# Fitting a helical minibinder to a bacterial YHS domain-containing protein

A phenylalanine in one loop of the target, a bacterial YHS domain-containing protein, touches all three helices of the 75-residue starting minibinder. All structures and binding effects described here come from computational prediction, and none from laboratory measurement.

Target sequence: MKYIIKLLVISSLIFSFNSFAKAPIYTGYFSSKAVSGYDTVAYFTQSKAVKGLKKFSFEYKGEDWYFSNSQHLALFKQEPEKYAPQYGGYCAYAVAKNDTASSDPTQWTIVNGKLYLNYNADIRQQWLKDKLNFIVKADQNWPHVLN

Starting binder: SEELAKEIVKQLIAAMEQAVKQNGGRELSSEQQKAFRKQMREQVEKQHPELGEPAIEEIFDRAAEVVRELQQQQQ

Modelled complex:
Amino acid sequence: MKYIIKLLVISSLIFSFNSFAKAPIYTGYFSSKAVSGYDTVAYFTQSKAVKGLKKFSFEYKGEDWYFSNSQHLALFKQEPEKYAPQYGGYCAYAVAKNDTASSDPTQWTIVNGKLYLNYNADIRQQWLKDKLNFIVKADQNWPHVLN
Amino acid sequence: SEELAKEIVKQLIAAMEQAVKQNGGRELSSEQQKAFRKQMREQVEKQHPELGEPAIEEIFDRAAEVVRELQQQQQ
Repeated sequence: MKYIIKLLVISSLIFSFNSFAKAPIYTGYFSSKAVSGYDTVAYFTQSKAVKGLKKFSFEYKGEDWYFSNSQHLALFKQEPEKYAPQYGGYCAYAVAKNDTASSDPTQWTIVNGKLYLNYNADIRQQWLKDKLNFIVKADQNWPHVLN
Repeated sequence: SEELAKEIVKQLIAAMEQAVKQNGGRELSSEQQKAFRKQMREQVEKQHPELGEPAIEEIFDRAAEVVRELQQQQQ
């Protein structure tokens, strides 16, 4: 290693934030991108988890949303609630359990024209076993679970 | 260099783990995560002024992917 490697240090100031309501759109520790920068329109038009590009981006509900082409960007601008994941992109299984958790953009399902995300493959399989009931419970808990 | 990028990714993950530990082992709130990310990015930019914005974005994207991989191992 030819470099002098300096340690990254966390400031205690990040812990001074009060317990505010959780953000309506999940982004995580290292990204300000909704759905980890994946193109949420592509789930509907291509049935695939497709990474978006910064050049096709839009700010929505305080976070950055990326798309893979200008056409998908335009579709999202016109109907953002149609193409945004339910529950702000938090794990649909967790919200059904009156909790919040991160999600994996590759663990997705469309049910009745709505996009749902899950924490990982195991959680998605558990969710799929009873998804209509989990959706009912999550719809009842959202958005108050953010408080 | 690729070696530097790998080392910065390791340090970002270590910093996140330390933040979680200082938070009693619980995930930081979304607002705390935003503050953490901003602080880490500012330090990387200051410590490594030779890195451009695209390189720093790639490093943070790689760190985010490591977190997702850790999530996938929780079974």

That residue is the target's Phe30, which forms an aromatic patch with its neighbor Tyr29. Binder helices 1 and 2 also meet a hydrophobic stretch near the target's N-terminus, including Leu8, Ile10, Ile14 and Phe15. Helix 3 reaches a more polar surface around target Lys33, Ser102, Asp104 and Tyr119.

Every replacement is in the binder. Each variant is built on and compared with the working design, the best one so far.

## The aromatic patch and its surroundings

Changing phenylalanine 36 to tyrosine in helix 2 reduces predicted binding. Phe36 lies against target Ile10, Ile14, Tyr29 and Phe30, whereas the tyrosine misses Ile14. The added hydroxyl is probably a poor fit among these largely nonpolar side chains, where it would shed water without finding a partner. Phe36 stays.

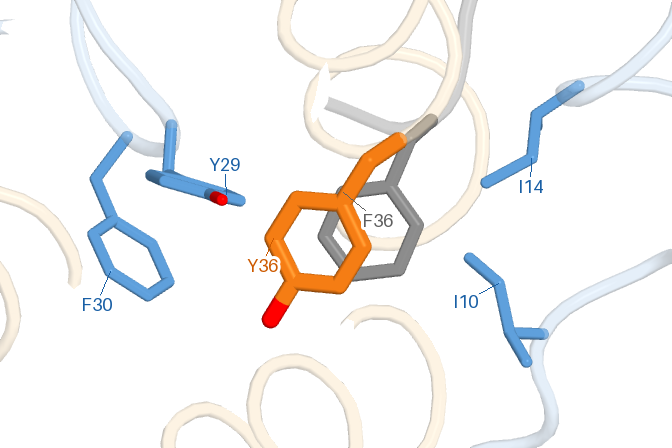
Phenylalanine 36 to tyrosine, with the old side chain in gray, the new one in orange, and target Ile10, Ile14, Tyr29 and Phe30 in blue. Throughout, dashed lines are the polar contacts of just the one model drawn; the text goes by what most predictions agree on, which may be fewer bonds.

With leucine 4 to serine in helix 1 and glutamine 71 to methionine in helix 3, predicted binding is essentially unchanged. Ser4 gives up the leucine's contact with target Tyr3. Met71 loses the hydrogen bond to target Ser102 but keeps the contact with Tyr119 and the backbone hydrogen bond to Asn120. The lost interactions appear dispensable in this combination, and neither replacement is carried forward.

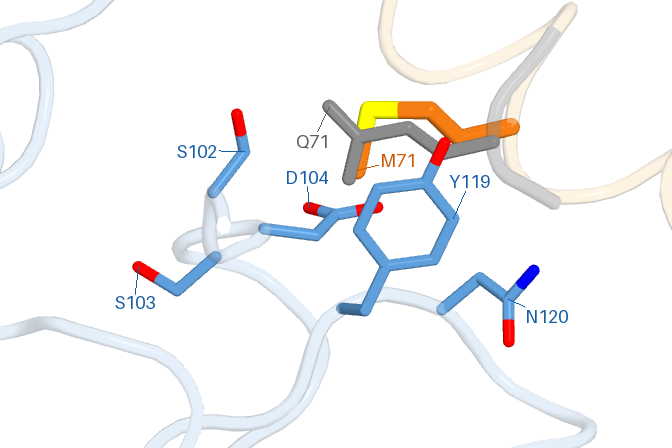
Glutamine 71 to methionine, beside target Ser102, Asp104, Tyr119 and Asn120.

Glutamate 27 to phenylalanine, in the loop between helices 1 and 2, is predicted to impair binding. The ring keeps the glutamate's contact with target Tyr29 and also reaches Lys22. Elsewhere, binder Lys34 and Glu57 lose their salt bridges to target Glu63 and Lys54, although binder Arg68 gains one to target Asp104. The losses may outweigh what the ring adds, and Glu27 remains.

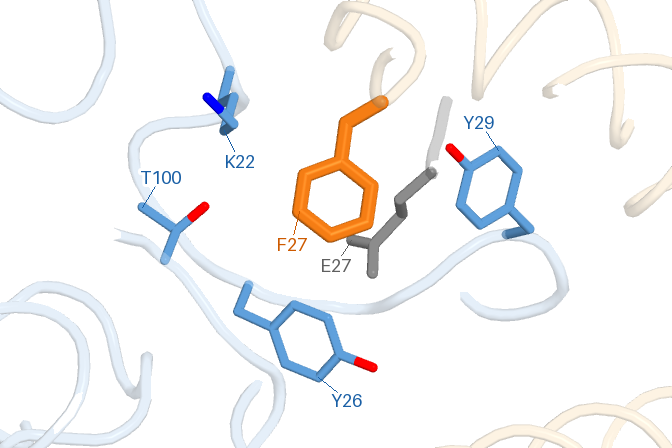
Glutamate 27 to phenylalanine, with target Lys22, Tyr26, Tyr29 and Thr100.

The variant combining serine 1 to leucine at the N-terminus with methionine 16 to histidine in helix 1 has reduced predicted binding. Ser1 only grazes target Tyr3, and Leu1 has no stable partner. His16 meets target Tyr29 and Phe30 as the methionine does, but binder Ile13 loses touch with that phenylalanine. A flexible, nonpolar chain may suit the patch better than a polar ring, though the two replacements cannot be separated. Both are dropped.

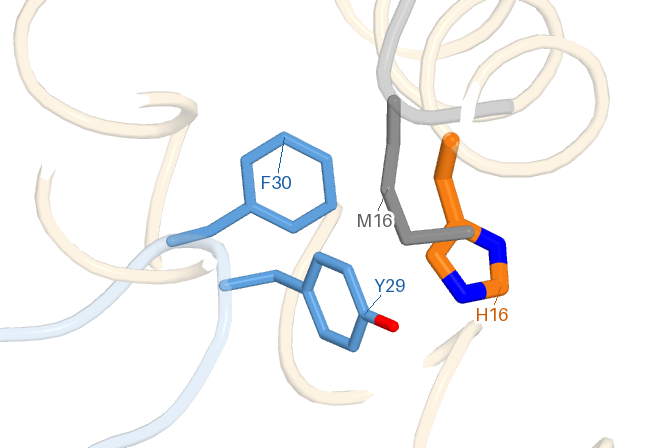
Methionine 16 to histidine, next to target Tyr29 and Phe30.

Arginine 37 to histidine in helix 2, together with glutamate 53 to aspartate in helix 3, improves predicted binding. His37 still lies along target Tyr29 through Ser32, without the arginine's hydrogen bonds to the target backbone at Gly28 and Ser31. The shorter Asp53 loses the salt bridge to target Lys54. Meanwhile, binder Glu27 gains a hydrogen bond to target Ser102, and binder Ser30 settles against target Tyr90. A compact, mostly neutral histidine may be easier to bury than arginine, but this variant cannot assign the credit. Both replacements enter the working design.

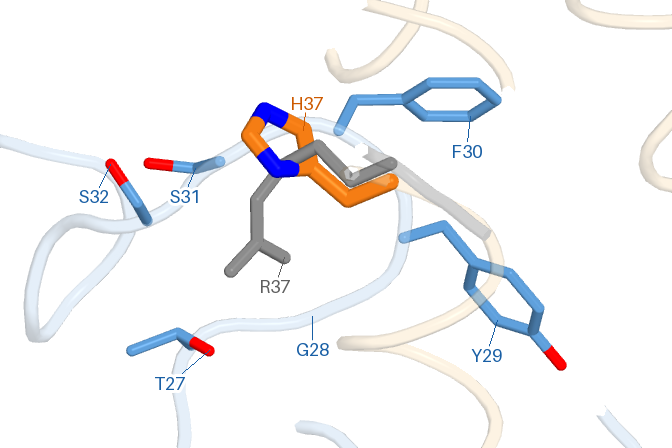
Arginine 37 to histidine, along the target loop from Thr27 to Ser32.

## The connecting loop, helix 2 and the flanking lysines

Predicted binding is reduced by glutamate 27 to aspartate paired with serine 29 to tyrosine, both in the connecting loop. Asp27 hydrogen-bonds to target Tyr29 but no longer reaches Ser102. Binder position 29 trades a glancing contact with target Asn18 for equally faint ones with Ser19, Ala21 and Lys22. The whole binder shifts, moving its Gln11 and Leu12 from target Leu8 to Leu7. The loop thus seems to influence how helix 1 is seated. Neither replacement is kept.

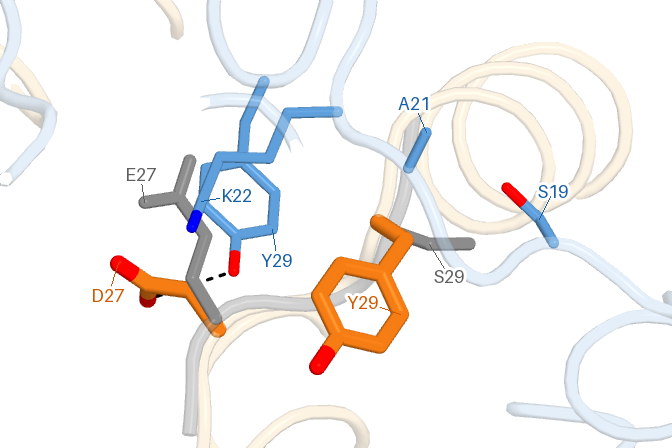
Glutamate 27 to aspartate and serine 29 to tyrosine, with the old binder laid onto the new pose near target Ser19, Ala21, Lys22 and Tyr29.

Glutamine 33 to tyrosine and glutamine 47 to aspartate, both in helix 2, are together predicted to impair binding severely. Gln33 hydrogen-bonds to target Tyr26 and the backbone of Tyr29. Its replacement still rests on target Gly28 and Tyr29 but makes neither bond, and binder Ser30 lets go of target Tyr90. Asp47 touches target Lys6 and lacks the glutamine's bond to the Leu7 backbone. Losing these amide interactions is a plausible cause, and both glutamines stay.

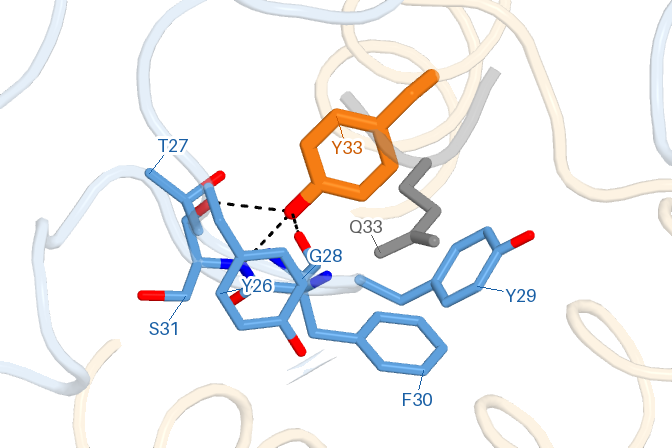
Glutamine 33 to tyrosine, with target residues Tyr26 through Ser31.

In helix 3, isoleucine 56 to leucine with aspartate 61 to glutamate leaves predicted binding about the same. Neither residue at position 56 engages the target steadily. The longer acid at 61 moves its salt bridge from target Lys33 to Lys51, which looks like an even exchange. The working design stands.

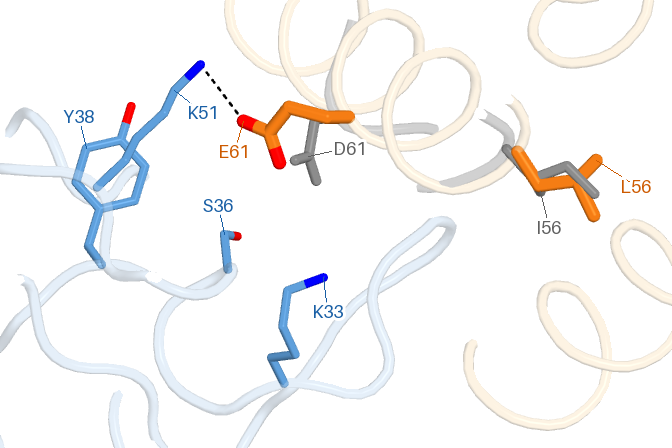
Aspartate 61 to glutamate and isoleucine 56 to leucine, with target Lys33, Ser36, Tyr38 and Lys51.

Methionine 40 to tyrosine in helix 2 reduces predicted binding. Met40 nestles against target Leu8 and Ile10, while the tyrosine meets Leu7 and Ile10. Binder Gln11 and Leu12 also lose target Leu8. The broad, rigid ring probably fits this hydrophobic stretch less well than a pliable methionine and disturbs the surrounding contacts. It is not adopted.

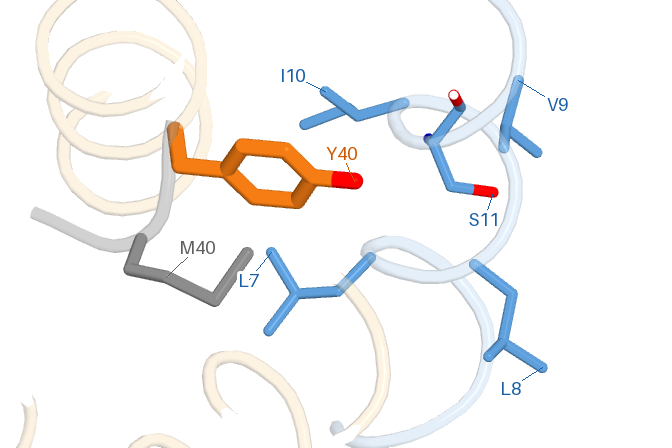
Methionine 40 to tyrosine, beside target Leu7 through Ser11.

Glutamine 33 to arginine is predicted to impair binding. Arg33 forms hydrogen bonds to target Thr27 and the Gly28 backbone in place of those to Tyr26 and the Tyr29 backbone. As with tyrosine here, binder Ser30 loses target Tyr90 and binder Glu27 loses target Ser102. Glutamine's size and bonding geometry appear to support a local network that the larger residues disrupt. Gln33 is retained.

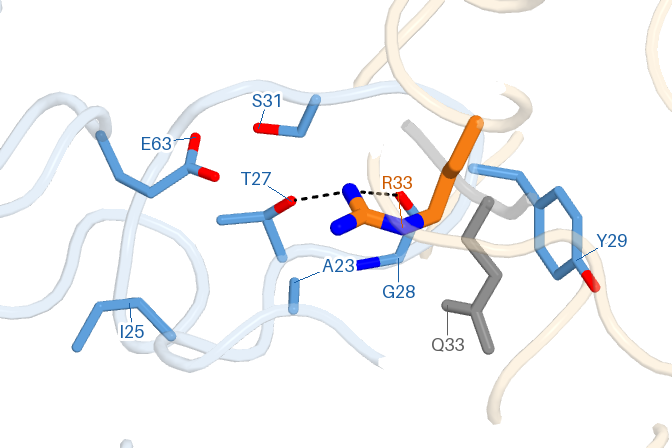
Glutamine 33 to arginine, with target Ala23, Thr27, Gly28, Tyr29 and Glu63.

Near the start of helix 2, glutamate 31 to glycine is predicted to improve binding. Glu31 merely brushes target Phe17, Ala21, Lys22 and Ala23, and glycine stays faintly in touch with Lys22 and Ala23. Binder Glu27 switches its hydrogen bonding from target Ser102 to Tyr29, and binder Glu57 recovers its salt bridge with target Lys54. Removing a charge that has no firm partner, or freeing the backbone, may let the neighbors settle, though the direct contacts explain little. Gly31 joins His37 and Asp53 in the working design.

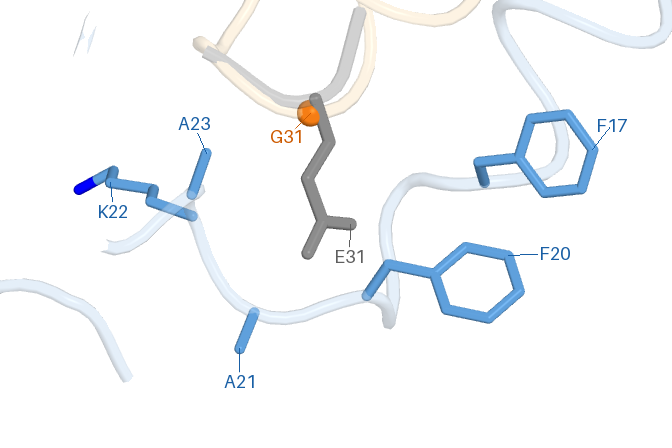
Glutamate 31 to glycine, near target Phe17, Phe20, Ala21, Lys22 and Ala23.

Combining methionine 40 to tyrosine with glutamine 47 to asparagine greatly reduces predicted binding. Here Tyr40 keeps the methionine's contact with target Leu8 and adds a hydrogen bond to the Val9 backbone. Asn47 leans on target Lys6, where the glutamine only skims Lys6 through Leu8. However, binder Ile13 loses target Phe30 and binder Gln33 loses target Tyr26. The local gains may come at the expense of the fit around the aromatic patch. The pair is set aside.

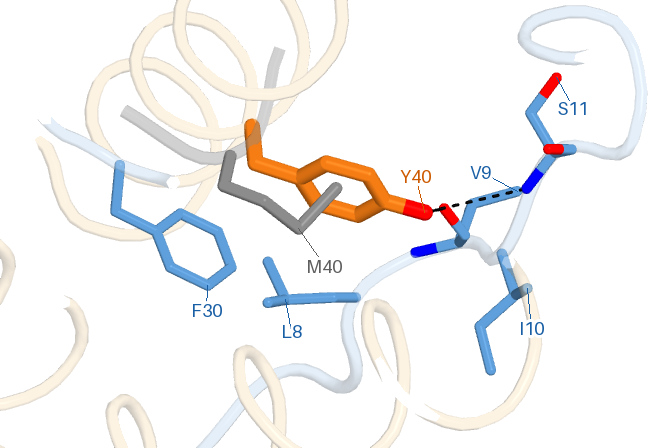
Methionine 40 to tyrosine, with target Leu8, Val9, Ile10, Ser11 and Phe30.

Histidine 37 to arginine, made alongside valine 66 to alanine in helix 3, is predicted to impair binding sharply. Arginine regains its hydrogen bonds to the target backbone at Gly28 and Ser31, yet binder Gln32 and Gln39 lose target Ile14. Position 66 has no lasting target contact in either form. The result is consistent with a preference for histidine at 37, although the smaller Ala66 could also loosen the binder's own fold. His37 and Val66 remain.

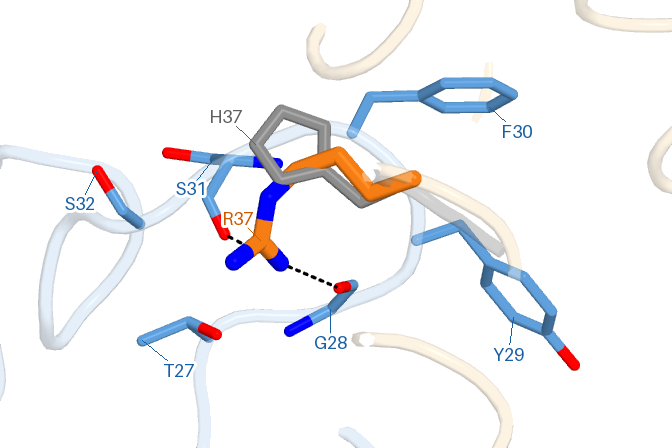
Histidine 37 to arginine, against target Thr27 through Ser32.

## The rim and the target's N-terminal stretch

Predicted binding is reduced when the replacement is glutamate 7 to leucine in helix 1. Neither side chain holds a stable contact with the target, and the contacts do not explain the decline. One possibility is that an exposed helical position is better served by a charged residue. Glu7 stays.

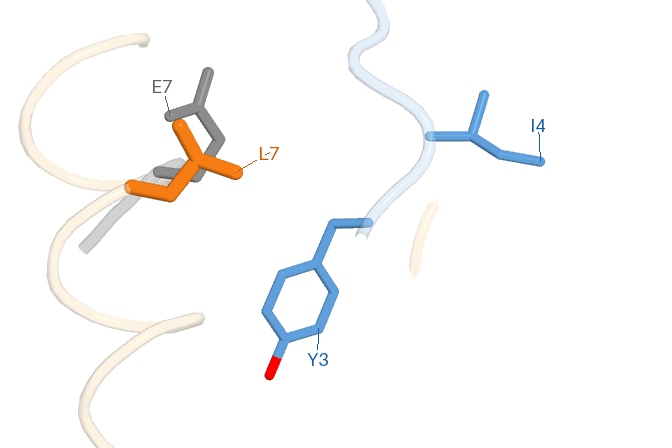
Glutamate 7 to leucine, with target Tyr3 and Ile4.

Glutamine 71 to glutamate, late in helix 3, also reduces predicted binding. Glu71 keeps the hydrogen bond to target Ser102 and the contact with Tyr119, but its backbone hydrogen bond moves from target Asn120 to Tyr119. Binder Gln74 loses its own bond to that tyrosine. Since the earlier variant tolerates neutral methionine here, a negative charge near target Asp104 may be the difficulty. The glutamine is kept.

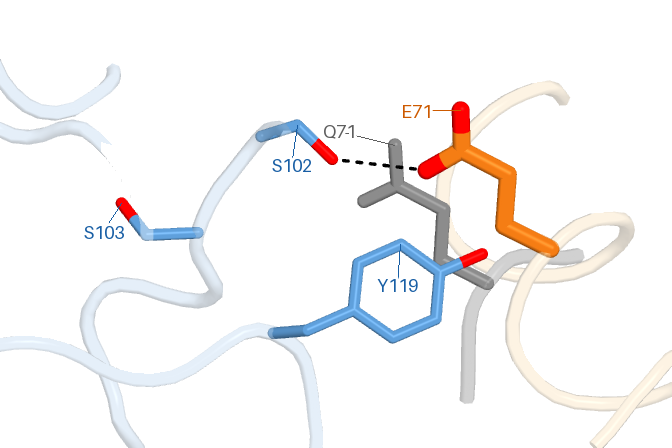
Glutamine 71 to glutamate, beside target Ser102, Ser103 and Tyr119.

With methionine 40 to tyrosine and histidine 48 to tyrosine, the latter in the loop after helix 2, predicted binding is strongly reduced. The methionine's firm contact with target Leu8 gives way to marginal ones with Leu8, Ile10, Ser11 and Ile14. Tyr48 just grazes target Ile4, where histidine has no steady partner. Binder Gln18 and Gln22 lose target Ile10 and Phe15, respectively, suggesting a looser hold on the whole stretch. Neither replacement goes forward.

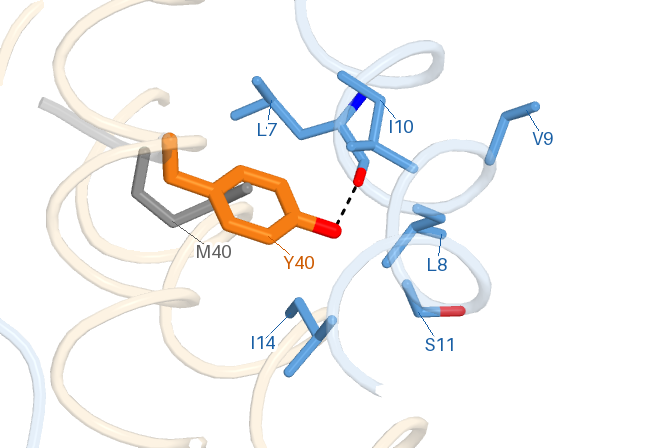
Methionine 40 to tyrosine, with target Leu7 through Ser11 and Ile14.

Aspartate 53 to glutamate, which restores the starting residue in helix 3, is predicted to impair binding. Neither acid contacts the target steadily, so the original salt bridge from this position does not return. Binder Gln33 and Gln39 lose close contact with target Tyr26 and Ile14, for no evident local reason. This single replacement indicates that Asp53 has a value of its own in the working design, where it stays.

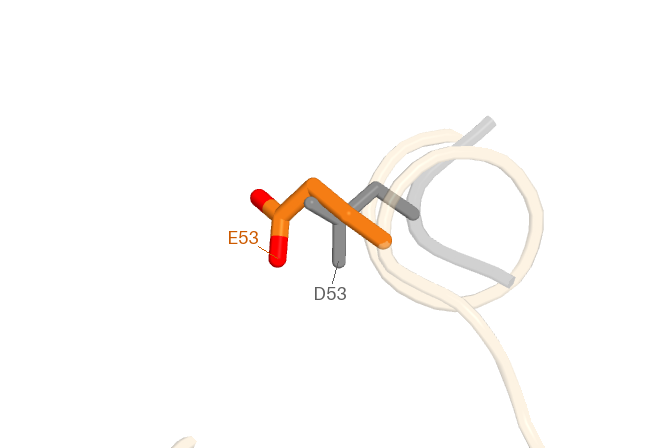
Aspartate 53 to glutamate, with no target residue close enough to be drawn.

Valine 20 to isoleucine in helix 1, paired with methionine 40 to tyrosine, reduces predicted binding. Ile20 rests against target Tyr29, which valine scarcely reaches. Tyr40 leaves target Leu8 for Phe15, while binder Gln22 loses that phenylalanine and binder Gln32 loses target Ile14. Every variant carrying Tyr40 fares worse despite its differing contacts, which points to a ring that is hard to accommodate. The separate effect of Ile20 is unknown, and both replacements are dropped.

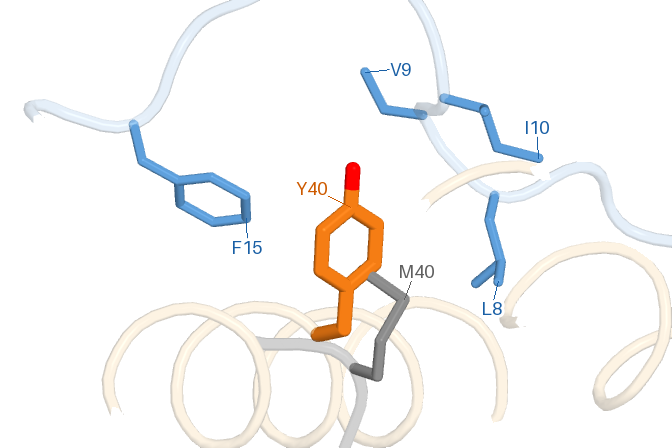
Methionine 40 to tyrosine, near target Leu8, Val9, Ile10 and Phe15.

## The interface as a whole

The best design carries glutamate 31 to glycine, arginine 37 to histidine and glutamate 53 to aspartate. Its predicted binding is greatly improved over the starting design, and its interface is modelled with confidence.

Final binder: SEELAKEIVKQLIAAMEQAVKQNGGRELSSGQQKAFHKQMREQVEKQHPELGDPAIEEIFDRAAEVVRELQQQQQ

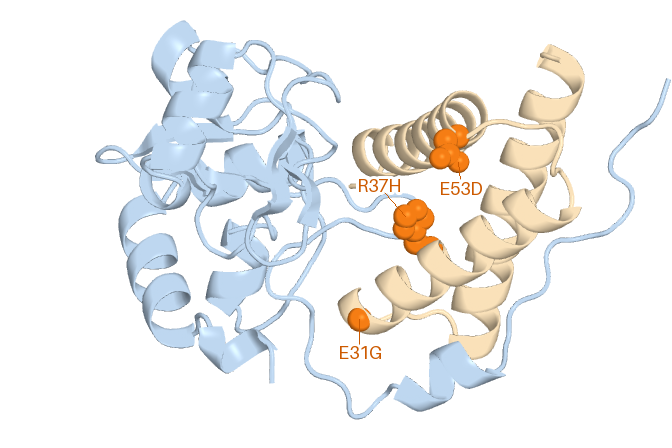
The final complex, with the target in pale blue, the binder in pale orange and the side chains that differ from the start as orange spheres.

The predictions favor a largely nonpolar cradle for target Phe30, built from binder Leu12, Ile13, Met16, Phe36, Phe60, Ala63 and Val67. Phenylalanine is preferred to tyrosine at 36. Compact histidine appears preferable to arginine at 37, though that evidence comes only from paired replacements. Against target Leu8, the favored arrangement has flexible Met40 beside binder Leu12 and Val44.

Around this core, the preferred design uses neutral polar side chains: Gln33 for target Tyr26, Ser30 for target Tyr90, Gln39 and Gln43 for the backbone of the target's N-terminal stretch, and Gln71 near target Ser102 and Tyr119. The predictions also favor glutamate at binder position 27, glycine at 31 and aspartate at 53.

They argue against tyrosine at binder position 40, bulkier residues at 33, a negative charge at 71, and hydrophobic substitutes for the glutamates at 7 and 27. A new local contact is no guarantee of better predicted binding, especially when it unsettles the fit on the aromatic patch or the hydrophobic stretch beside it.